# Reading a nanobody interface on a barnacle peroxiredoxin

The surface covered by this nanobody combined helices and loops, with acidic side chains lying beside aromatic ones. It belonged to peroxiredoxin-6-like isoform X2 from Amphibalanus amphitrite. Every structure and binding outcome here came from computation, not experiment.

Target sequence: MVVLGEIFPNFEAESTEGHIRFHDFIRGSWCILLAHPSDFTPVCTTEMGAAAKMAPALLRRGVKMACISCDPVSSHKTWIEDIRAYNGLGSGPFPFPIISDEERQLAKKLGMIDPDEPRFDNKPATARAVFIIGPDLRLKLSMLYPGTTGRNFAEIQRIMESLLVTAKHKVVTPEQWQTRRPIRRKPVSEEQAPVEEPERRNTRRAWLAKSVSWCRS

Starting nanobody, numbered sequentially rather than by an antibody scheme: QVQLVESGGGLVQPGGSLRLSCAASGISLRDANTGWYRQAPGKQRELVARSIGETFIAYADSVKGRFTISRDNDKSTVYLQMNSLKPEDTAVYYCNIAYRSEKSGRIEQSWGQGTQVTVSS

Folding the sequences together gives this model.
Amino acid sequence: MVVLGEIFPNFEAESTEGHIRFHDFIRGSWCILLAHPSDFTPVCTTEMGAAAKMAPALLRRGVKMACISCDPVSSHKTWIEDIRAYNGLGSGPFPFPIISDEERQLAKKLGMIDPDEPRFDNKPATARAVFIIGPDLRLKLSMLYPGTTGRNFAEIQRIMESLLVTAKHKVVTPEQWQTRRPIRRKPVSEEQAPVEEPERRNTRRAWLAKSVSWCRS
Amino acid sequence: QVQLVESGGGLVQPGGSLRLSCAASGISLRDANTGWYRQAPGKQRELVARSIGETFIAYADSVKGRFTISRDNDKSTVYLQMNSLKPEDTAVYYCNIAYRSEKSGRIEQSWGQGTQVTVSS
């Protein structure tokens, strides 16, 4: 079982992108590792579509994604086409590797065994999990969901934004914190002639967490 | 033992129709993902039609409106109705089914051997 702040295991496994040594895969980036119970199922298929849509923007911000399940790589490769079809994705390269943990060694080590799921061939079922690993290779956040509850990827994105902000600025974020979308705000004057709204361009409103920052001490 | 056997291929003139069948033995199609792929000589295998579970169906743009995937769960058979066939539809057509194995509990996939479809004047 990995706890917050511990070094995440440097496991090796096969994936849709070939062999992976996990710490080499991360190498200076953040990583969101997503575990799912089974390929081809409706809940997992919707979740991977959401993940695939998020992945390019996250990568540009130094956040890699990877998925893992106990299915073989051949299953993952065929399943990618179902993910594309169901979620209206294009035919380009799939944006992250899907890792195979057929013997459940990683599932056991990472605490992803779901005791409420049926066992087949004396092999346990796995939960829906999220692990967020920082550039320092330490676990920053984890979530465990039962197989019957699909994950909310808008929430995963919100959490990832909080981790990026709090790592960069040494602040905290409050309940229901949302990142404003700066690129969706039209500048009042595009070339930024005299700042008519210095408070809006000031981080004051965008940084409610800044007003909370003195609570850190 | 799971086996998939395609049938219904053959030679047909442009504008003609064919109906492909994929008889599945050893599995249940209920809630399975079923589909048809094709591979022309010198090309990569491509998805033609997919049924994800029993309610969501997707088609390749090149066949949309001309081909229809369907299934008969009681007969464990998947179908592809191909209308308005074009020379570009010439390929070997393969059935693929992703199903939950009762023995292993995992989702497994199987491929058929393929059936040749040739559209030629």
């Amino acid at each position: 079982m990995v706890v917050l702040g511990e070094i995440f295991p440097n496991f090796e496994a096969e994936s849709t992108e070939g062999h992976i040594r996990f710490h080499d895969f991360i190498r200076g980036s953040w990583c969101i590792l997503l575990a799912h119970p089974s390929d081809f199922t409706p809940v997992c298929t919707t979740e991977m579509g959401a993940a695939a849509k998020m992945a390019p923007a996250l990568l540009r911000r130094g956040v890699k994604m990877a998925c893992i399940s106990c299915d073989p790589v051949s299953s993952h490769k065929t399943w990618i086409e179902d993910i594309r079809a169901y979620n209206g994705l294009g035919s380009g390269p799939f944006p992250f590797p899907i890792i195979s943990d057929e013997e459940r060694q990683l599932a056991k080590k990472l605490g992803m065994i779901d005791p409420d799921e049926p066992r087949f061939d004396n092999k346990p079922a796995t939960a829906r999990a999220v692990f967020i690993i920082g550039p320092d290779l330490r676990l920053k956040l984890s979530m465990l969901y039962p197989g019957t509850t699909g994950r909310n990827f808008a929430e995963i994105q919100r959490i990832m934004e909080s981790l990026l902000v709090t790592a960069k600025h040494k602040v905290v974020t409050p309940e229901q914190w949302q990142t404003r979308r700066p690129i969706r705000r039209k500048p009042v004057s595009e070339e930024q002639a005299p700042v008519e709204e210095p408070e809006r361009r000031n981080t004051r409103r965008a940084w409610l967490a800044k007003s909370v920052s003195w609570c850190r001490s | 033992q799971v086996q998939l056997v395609e049938s219904g291929g053959g030679l047909v003139q442009p504008g003609g129709s064919l109906r492909l069948s994929c008889a599945a033995s050893g599995i249940s199609l209920r809630d399975a993902n079923t589909g048809w792929y094709r591979q022309a000589p010198g090309k990569q295998r491509e998805l033609v039609a997919r049924s994800i579970g029993e309610t969501f169906i997707a088609y390749a743009d090149s066949v949309k409106g001309r081909f229809t995937i369907s299934r008969d769960n009681d007969k464990s058979t998947v179908y592809l109705q191909m209308n308005s066939l074009k020379p570009e539809d010439t390929a070997v057509y393969y059935c693929n089914i992703a199903y939950r194995s009762e023995k292993s509990g995992r989702i497994e996939q199987s491929w058929g051997q393929g059936t040749q479809v040739t559209v030629s004047s």

In the starting model, the binder's Asn33 and Arg50 met the target's Asp82. CDR2 rested on the target's Ala85 and Tyr86, while CDR3 covered its Phe40 and Thr78. Each mutant was made from the best design so far and compared with it.

## 1. Ser104→Pro, Gly105→Arg and Gln109→Tyr

The sequence containing these CDR3 substitutions was predicted to bind more loosely. Ser104 and Gly105 had only grazed the target's Phe120, but Gln109 had hydrogen-bonded to its Thr78 and Ser74 backbone. The mutant could not be placed reliably. Losing the amide or stiffening the loop may have hurt, but the effects could not be separated.

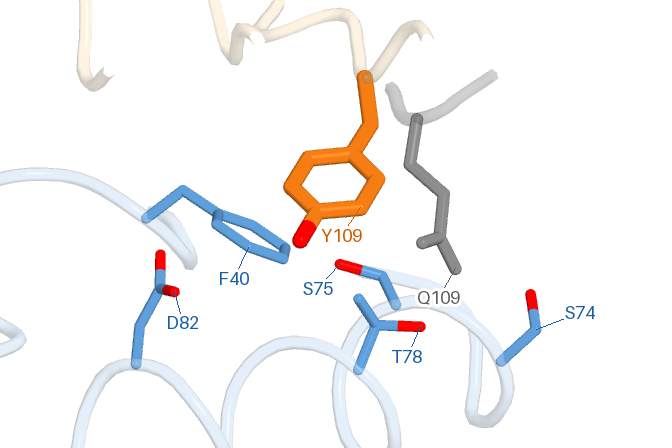
Gln109→Tyr near the target's Ser74 and Thr78, with the old side chain gray, the new one orange and target residues blue. Throughout, dashed lines are the polar contacts of just the one model drawn; the text counts only contacts that most of the models share.

## 2. Lys103→Tyr

With Lys103→Tyr in place, predicted binding fell. This CDR3 lysine had only brushed the target's Phe120 and Asp121, and the mutant's placement was uncertain. Such faint contacts explained little, although a positive charge near Asp121 may have helped.

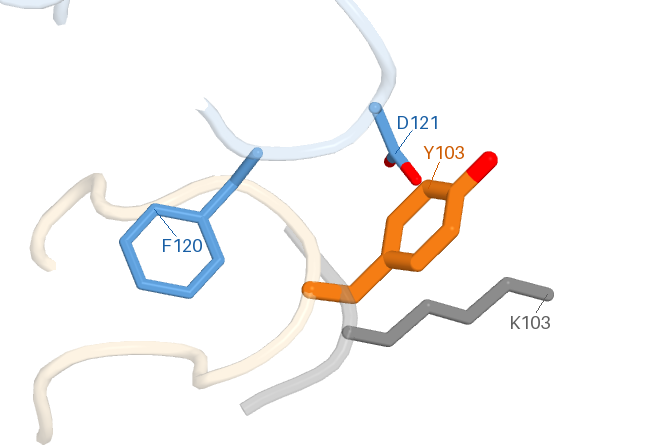
Lys103→Tyr, overlaid on the earlier pose, near the target's Phe120 and Asp121.

## 3. Phe56→Gly, Gly105→Glu and Ile107→Leu

In silico, this mutant's affinity declined sharply. Phe56 in CDR2 had rested on the target's Ala85 and Tyr86. In CDR3, Ile107 had lain against target residues Asp39, Phe40 and Thr41, and Gly105 had skimmed Phe120. No dependable pose emerged. Removing a ring and reshaping another packing side chain could both have been costly, but neither was isolated.

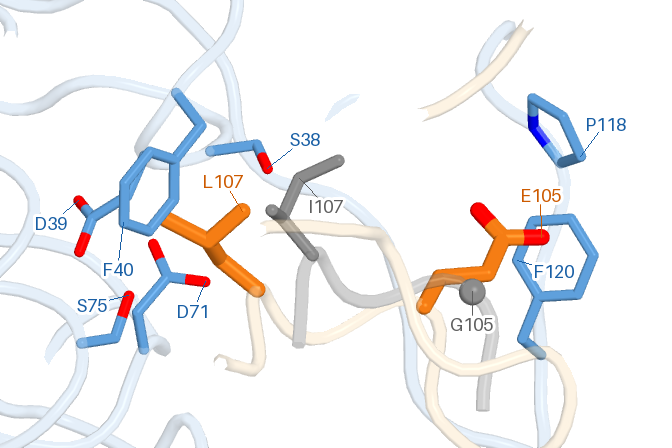
Ile107→Leu and Gly105→Glu, overlaid on the earlier pose, near the target's Asp39, Phe40 and Phe120.

## 4. Asn96→Glu

After Asn96→Glu, the model showed a loss in affinity. Asn96, at the base of CDR3, had scarcely reached the target's Thr78, and the mutant had no trustworthy pose. A carboxylate may have been unwelcome near the target helix bearing Glu81 and Asp82.

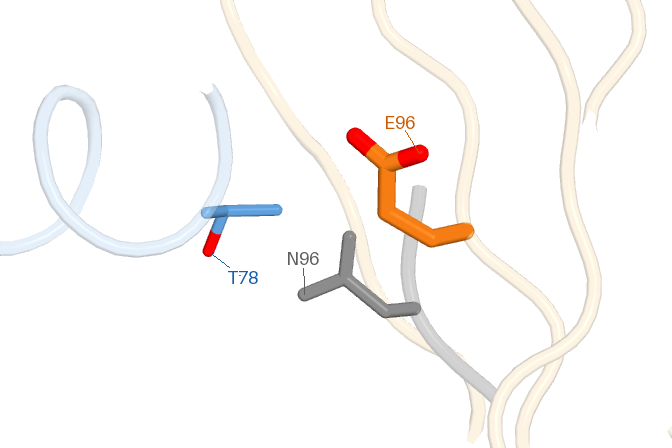
Asn96→Glu beside the target's Thr78.

## 5. Asn33→Asp

Asn33→Asp was predicted to make a much worse binder. This CDR1 asparagine had hydrogen-bonded to the target's Asp82 and Phe40 backbone. The mutant's position was unresolved, but aspartate keeps asparagine's shape while replacing a hydrogen-bond donor with a negative charge, which probably repelled Asp82.

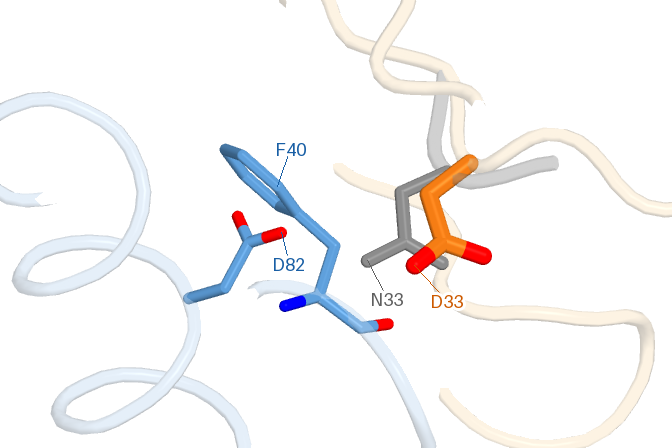
Asn33→Asp, overlaid on the earlier pose, near the target's Phe40 and Asp82.

## 6. Phe56→Tyr

The sequence containing Phe56→Tyr bound more loosely in the prediction. The CDR2 ring had lain against the target's Ala85 and Tyr86, and no reliable pose showed where tyrosine went. Its added hydroxyl may have been crowded or left without a partner.

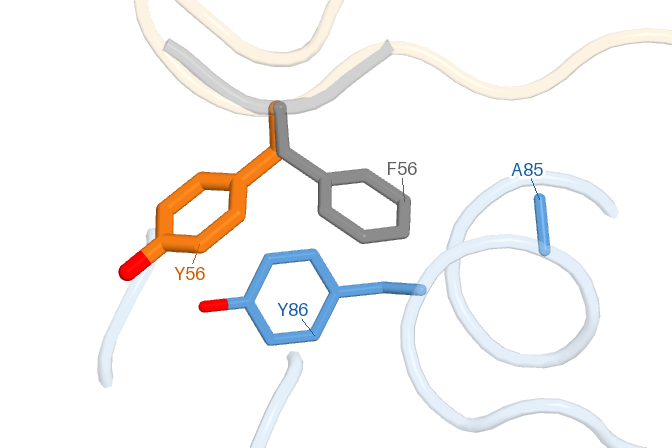
Phe56→Tyr, overlaid on the earlier pose, near the target's Ala85 and Tyr86.

## 7. Arg50→Tyr

With Arg50→Tyr in place, computed binding fell steeply. Arg50 in CDR2 had pressed against the target's Asp82 and formed a salt bridge with it. The mutant could not be placed with confidence. Tyrosine offers bulk but no positive charge, so the missing ion pair was the likely cause.

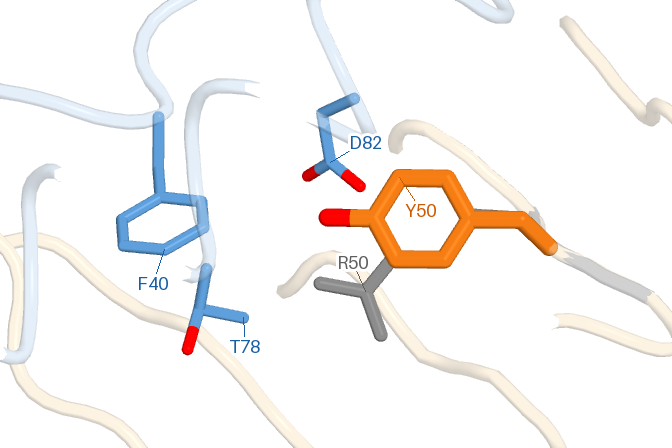
Arg50→Tyr, overlaid on the earlier pose, near the target's Phe40, Thr78 and Asp82.

## 8. Thr55→Asp

In silico, the Thr55→Asp mutant's affinity improved. Thr55 in CDR2 had made no lasting contact, whereas aspartate formed a salt bridge with the target's Lys210. The binder's Arg106 also paired with the target's Asp71. An acid probably suited this position because it faced a basic neighbor. This mutant became the best design so far.

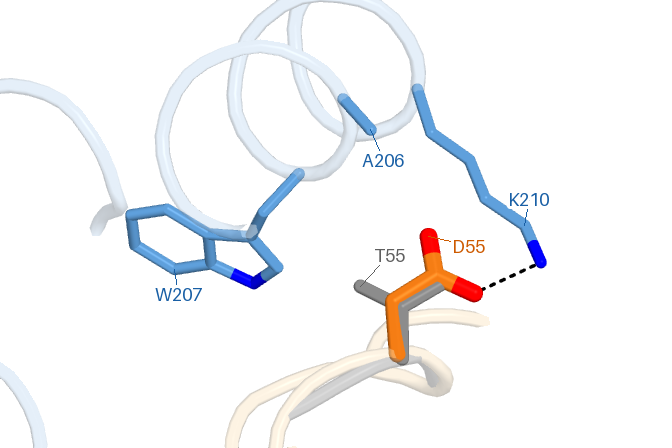
Thr55→Asp near the target's Trp207 and Lys210, with the old binder overlaid on the new pose.

## 9. Ile52→Leu

After Ile52→Leu, predicted affinity dropped. Either side chain at this CDR2 position packed against the target's Asp82 and Tyr86. Elsewhere, the binder's Asp31 and Arg100 reached the target's Arg216, and its Leu47 reached the target's Glu81, but Asn33 lost its hydrogen bond to Asp82. That loss may have outweighed the additions in this pose.

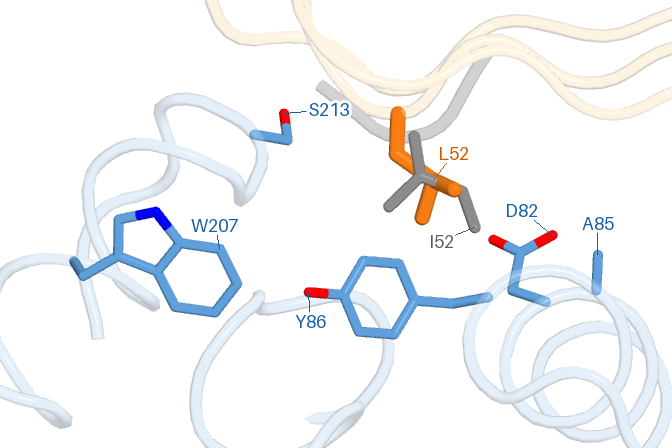
Ile52→Leu near the target's Asp82, Ala85 and Tyr86.

## 10. Ala58→Ile

Ala58→Ile gave a better binder by prediction and was carried forward. Alanine in CDR2 had hardly reached the target's Ala85, while isoleucine packed against both Ala85 and Tyr86, probably filling spare hydrophobic space.

The pose also shifted. The binder's Ile52 left the target's Asp82 and Tyr86, and its Asn33 exchanged the bond to Asp82 for packing on the target's Trp214. Framework Tyr37 now hydrogen-bonded to Asp82 and leaned on the target's Thr78.

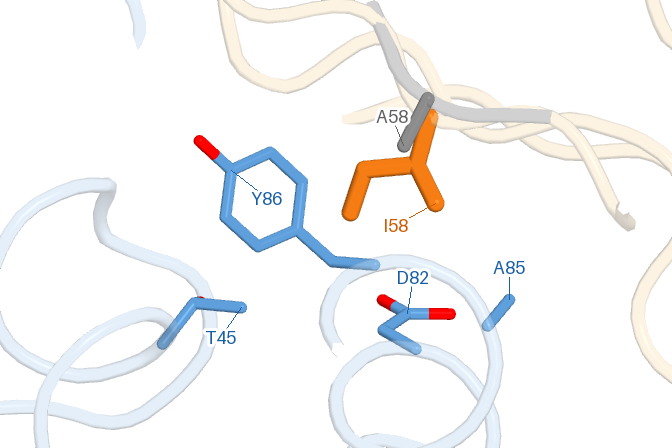
Ala58→Ile near the target's Ala85 and Tyr86, with the old binder overlaid on the new pose.

## 11. Gly53→Thr

The sequence containing Gly53→Thr was expected to bind more loosely. Gly53 in CDR2 had no steady partner, and threonine only skimmed the target's Pro42. The binder's Phe56 gained the target's Thr46, while its Leu47 lost the target's Ala85. In this setting, the added bulk seemed to disturb the fit for little return.

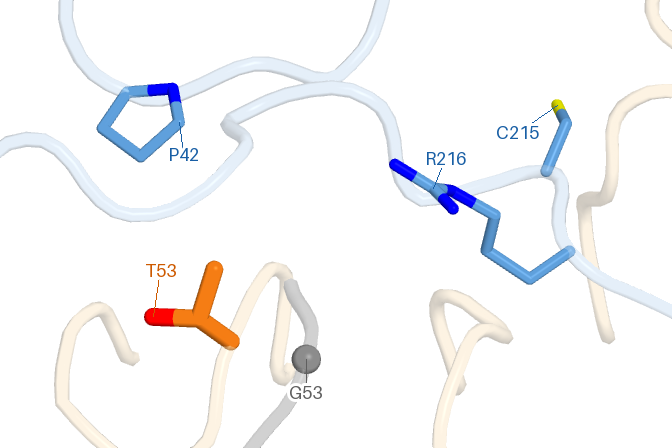
Gly53→Thr near the target's Pro42, Cys215 and Arg216.

## 12. Ile52→Leu, Arg106→Tyr and Gln109→Leu

With these substitutions in place, predicted binding stayed about level, and they were not kept. Leu52 covered the target's Phe40, Thr41 and Pro42, as Ile52 had in the shifted pose. In CDR3, Tyr106 gave up arginine's salt bridge to the target's Glu102 but hydrogen-bonded to its backbone and packed against Glu102 and Lys123. Leu109 traded glutamine's hydrogen bonds for packing on the target's Phe40, Ser75 and Thr78. Gains and losses may have cancelled.

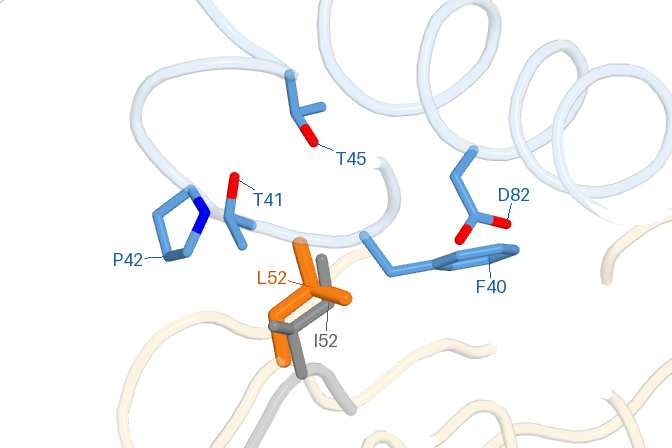
Ile52→Leu near the target's Phe40, Thr41 and Pro42.

## 13. Ile52→Leu, Gly53→Thr and Arg100→Ile

In silico, this mutant's affinity improved, making it the best design so far. Leu52 kept isoleucine's partners. Thr53 now packed against the target's Pro42, Ser211 and Val212 and hydrogen-bonded to the Ser211 backbone. In CDR3, Arg100 had bonded to the target's Ser38 and Asp71 and packed on its Phe120 and Trp214. Ile100 lost the polar links, kept the aromatic partners and added the target's Arg119.

Leu52 and Thr53 had each lowered predicted affinity alone, so context appeared to matter. Arg100→Ile was never tried alone, and no single substitution could take the credit.

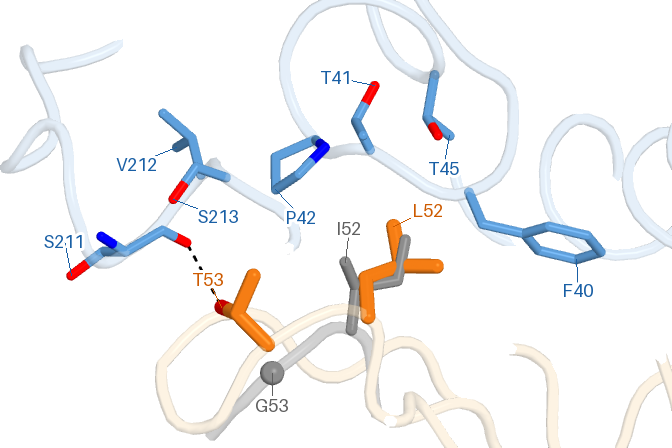
Ile52→Leu and Gly53→Thr near the target's Phe40, Pro42, Ser211 and Val212.

## 14. Arg50→Ser

After Arg50→Ser, the model showed a large loss in affinity. Arg50 had by now packed on the target's Phe40 as well as pairing with Asp82. No credible pose was found, but serine, short and neutral, could probably fill neither role.

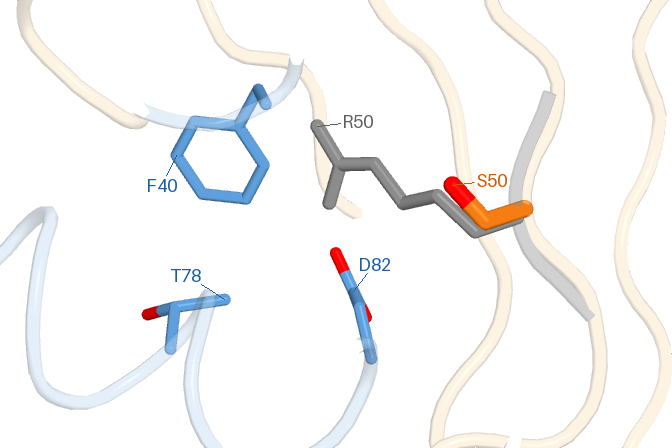
Arg50→Ser, overlaid on the earlier pose, near the target's Phe40 and Asp82.

## 15. Arg50→Gly

Arg50→Gly was predicted to make a far worse binder, again with uncertain placement. Glycine left no side chain to meet the target's Phe40 or Asp82. Aromatic, small polar and absent side chains had all fared badly here, suggesting a need for arginine's charge and reach.

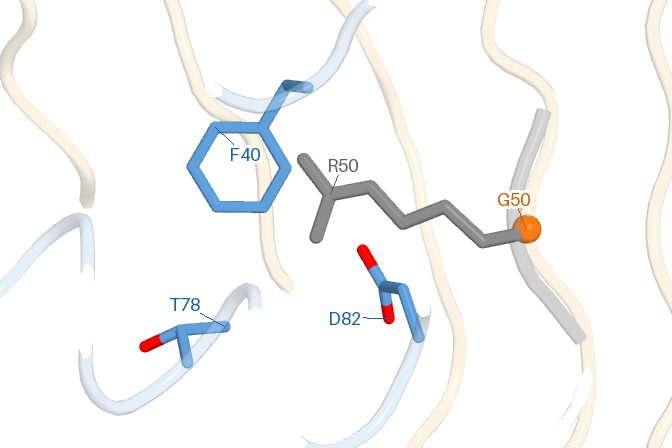
Arg50→Gly, overlaid on the earlier pose, near the target's Phe40 and Asp82.

## 16. Glu102→Arg, Arg106→Tyr and Gln109→Leu

The sequence containing these CDR3 substitutions was predicted to bind about as tightly as before, and was not kept. The binder's Glu102 had grazed the target's Asp121, whereas arginine packed on its Phe120. Tyr106 gave up salt bridges to the target's Glu102 and Glu103, but removed a like charge near its Lys123 and packed on its Cys70, Glu102 and Arg104. Leu109 again swapped hydrogen bonds for packing, and the binder's Thr53 lost its bond to the target's Ser211 backbone. These exchanges apparently balanced.

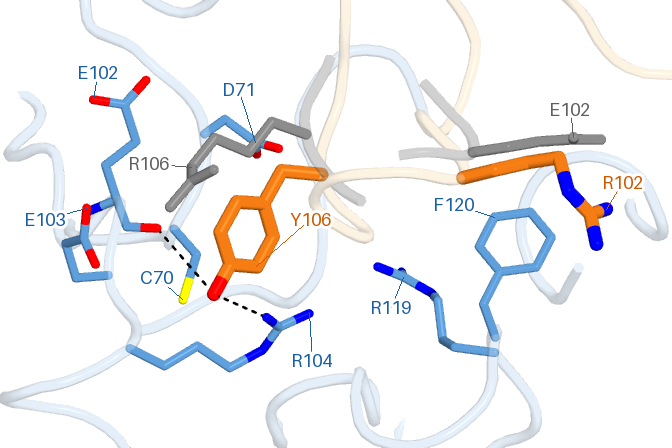
Arg106→Tyr and Glu102→Arg near the target's Glu102, Glu103, Arg104 and Phe120.

## What this target wants from a binder

The best design overall was mutant 13, carrying Ile52→Leu, Gly53→Thr, Thr55→Asp, Ala58→Ile and Arg100→Ile. Its modelled interface was confident, and it was predicted to bind far better than the starting nanobody.

Final sequence: QVQLVESGGGLVQPGGSLRLSCAASGISLRDANTGWYRQAPGKQRELVARSLTEDFIIYADSVKGRFTISRDNDKSTVYLQMNSLKPEDTAVYYCNIAYISEKSGRIEQSWGQGTQVTVSS

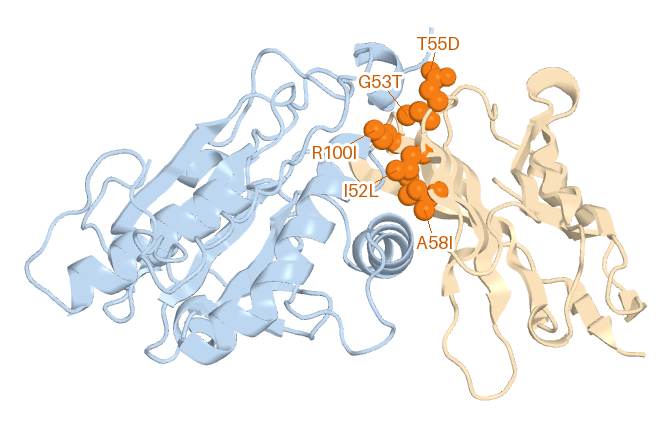
The final complex, with the target pale blue, the binder pale orange and side chains that differ from the start as orange spheres.

The predictions favored arginine at binder position 50 against the target's Asp82, supported by framework Tyr37, and neutral Asn33 at the target's Phe40 backbone. They favored hydrophobic Phe56 and Ile58 around the target's Tyr86. Aspartate suited binder position 55, first pairing with the target's Lys210 and finally hydrogen-bonding to its Ser211.

Leu52, Thr53 and Ile100 were favored only as a set, covering the target's Pro42, Ser211 and aromatic Phe120 and Trp214. The binder's Ala98 and Ile107 stayed against the target's Phe40. Binder positions 106 and 109 tolerated tyrosine and leucine in combination, without predicted gain.

The predictions argued against acids at binder positions 33 and 96, tyrosine at 56 or 103, and above all the loss of Arg50.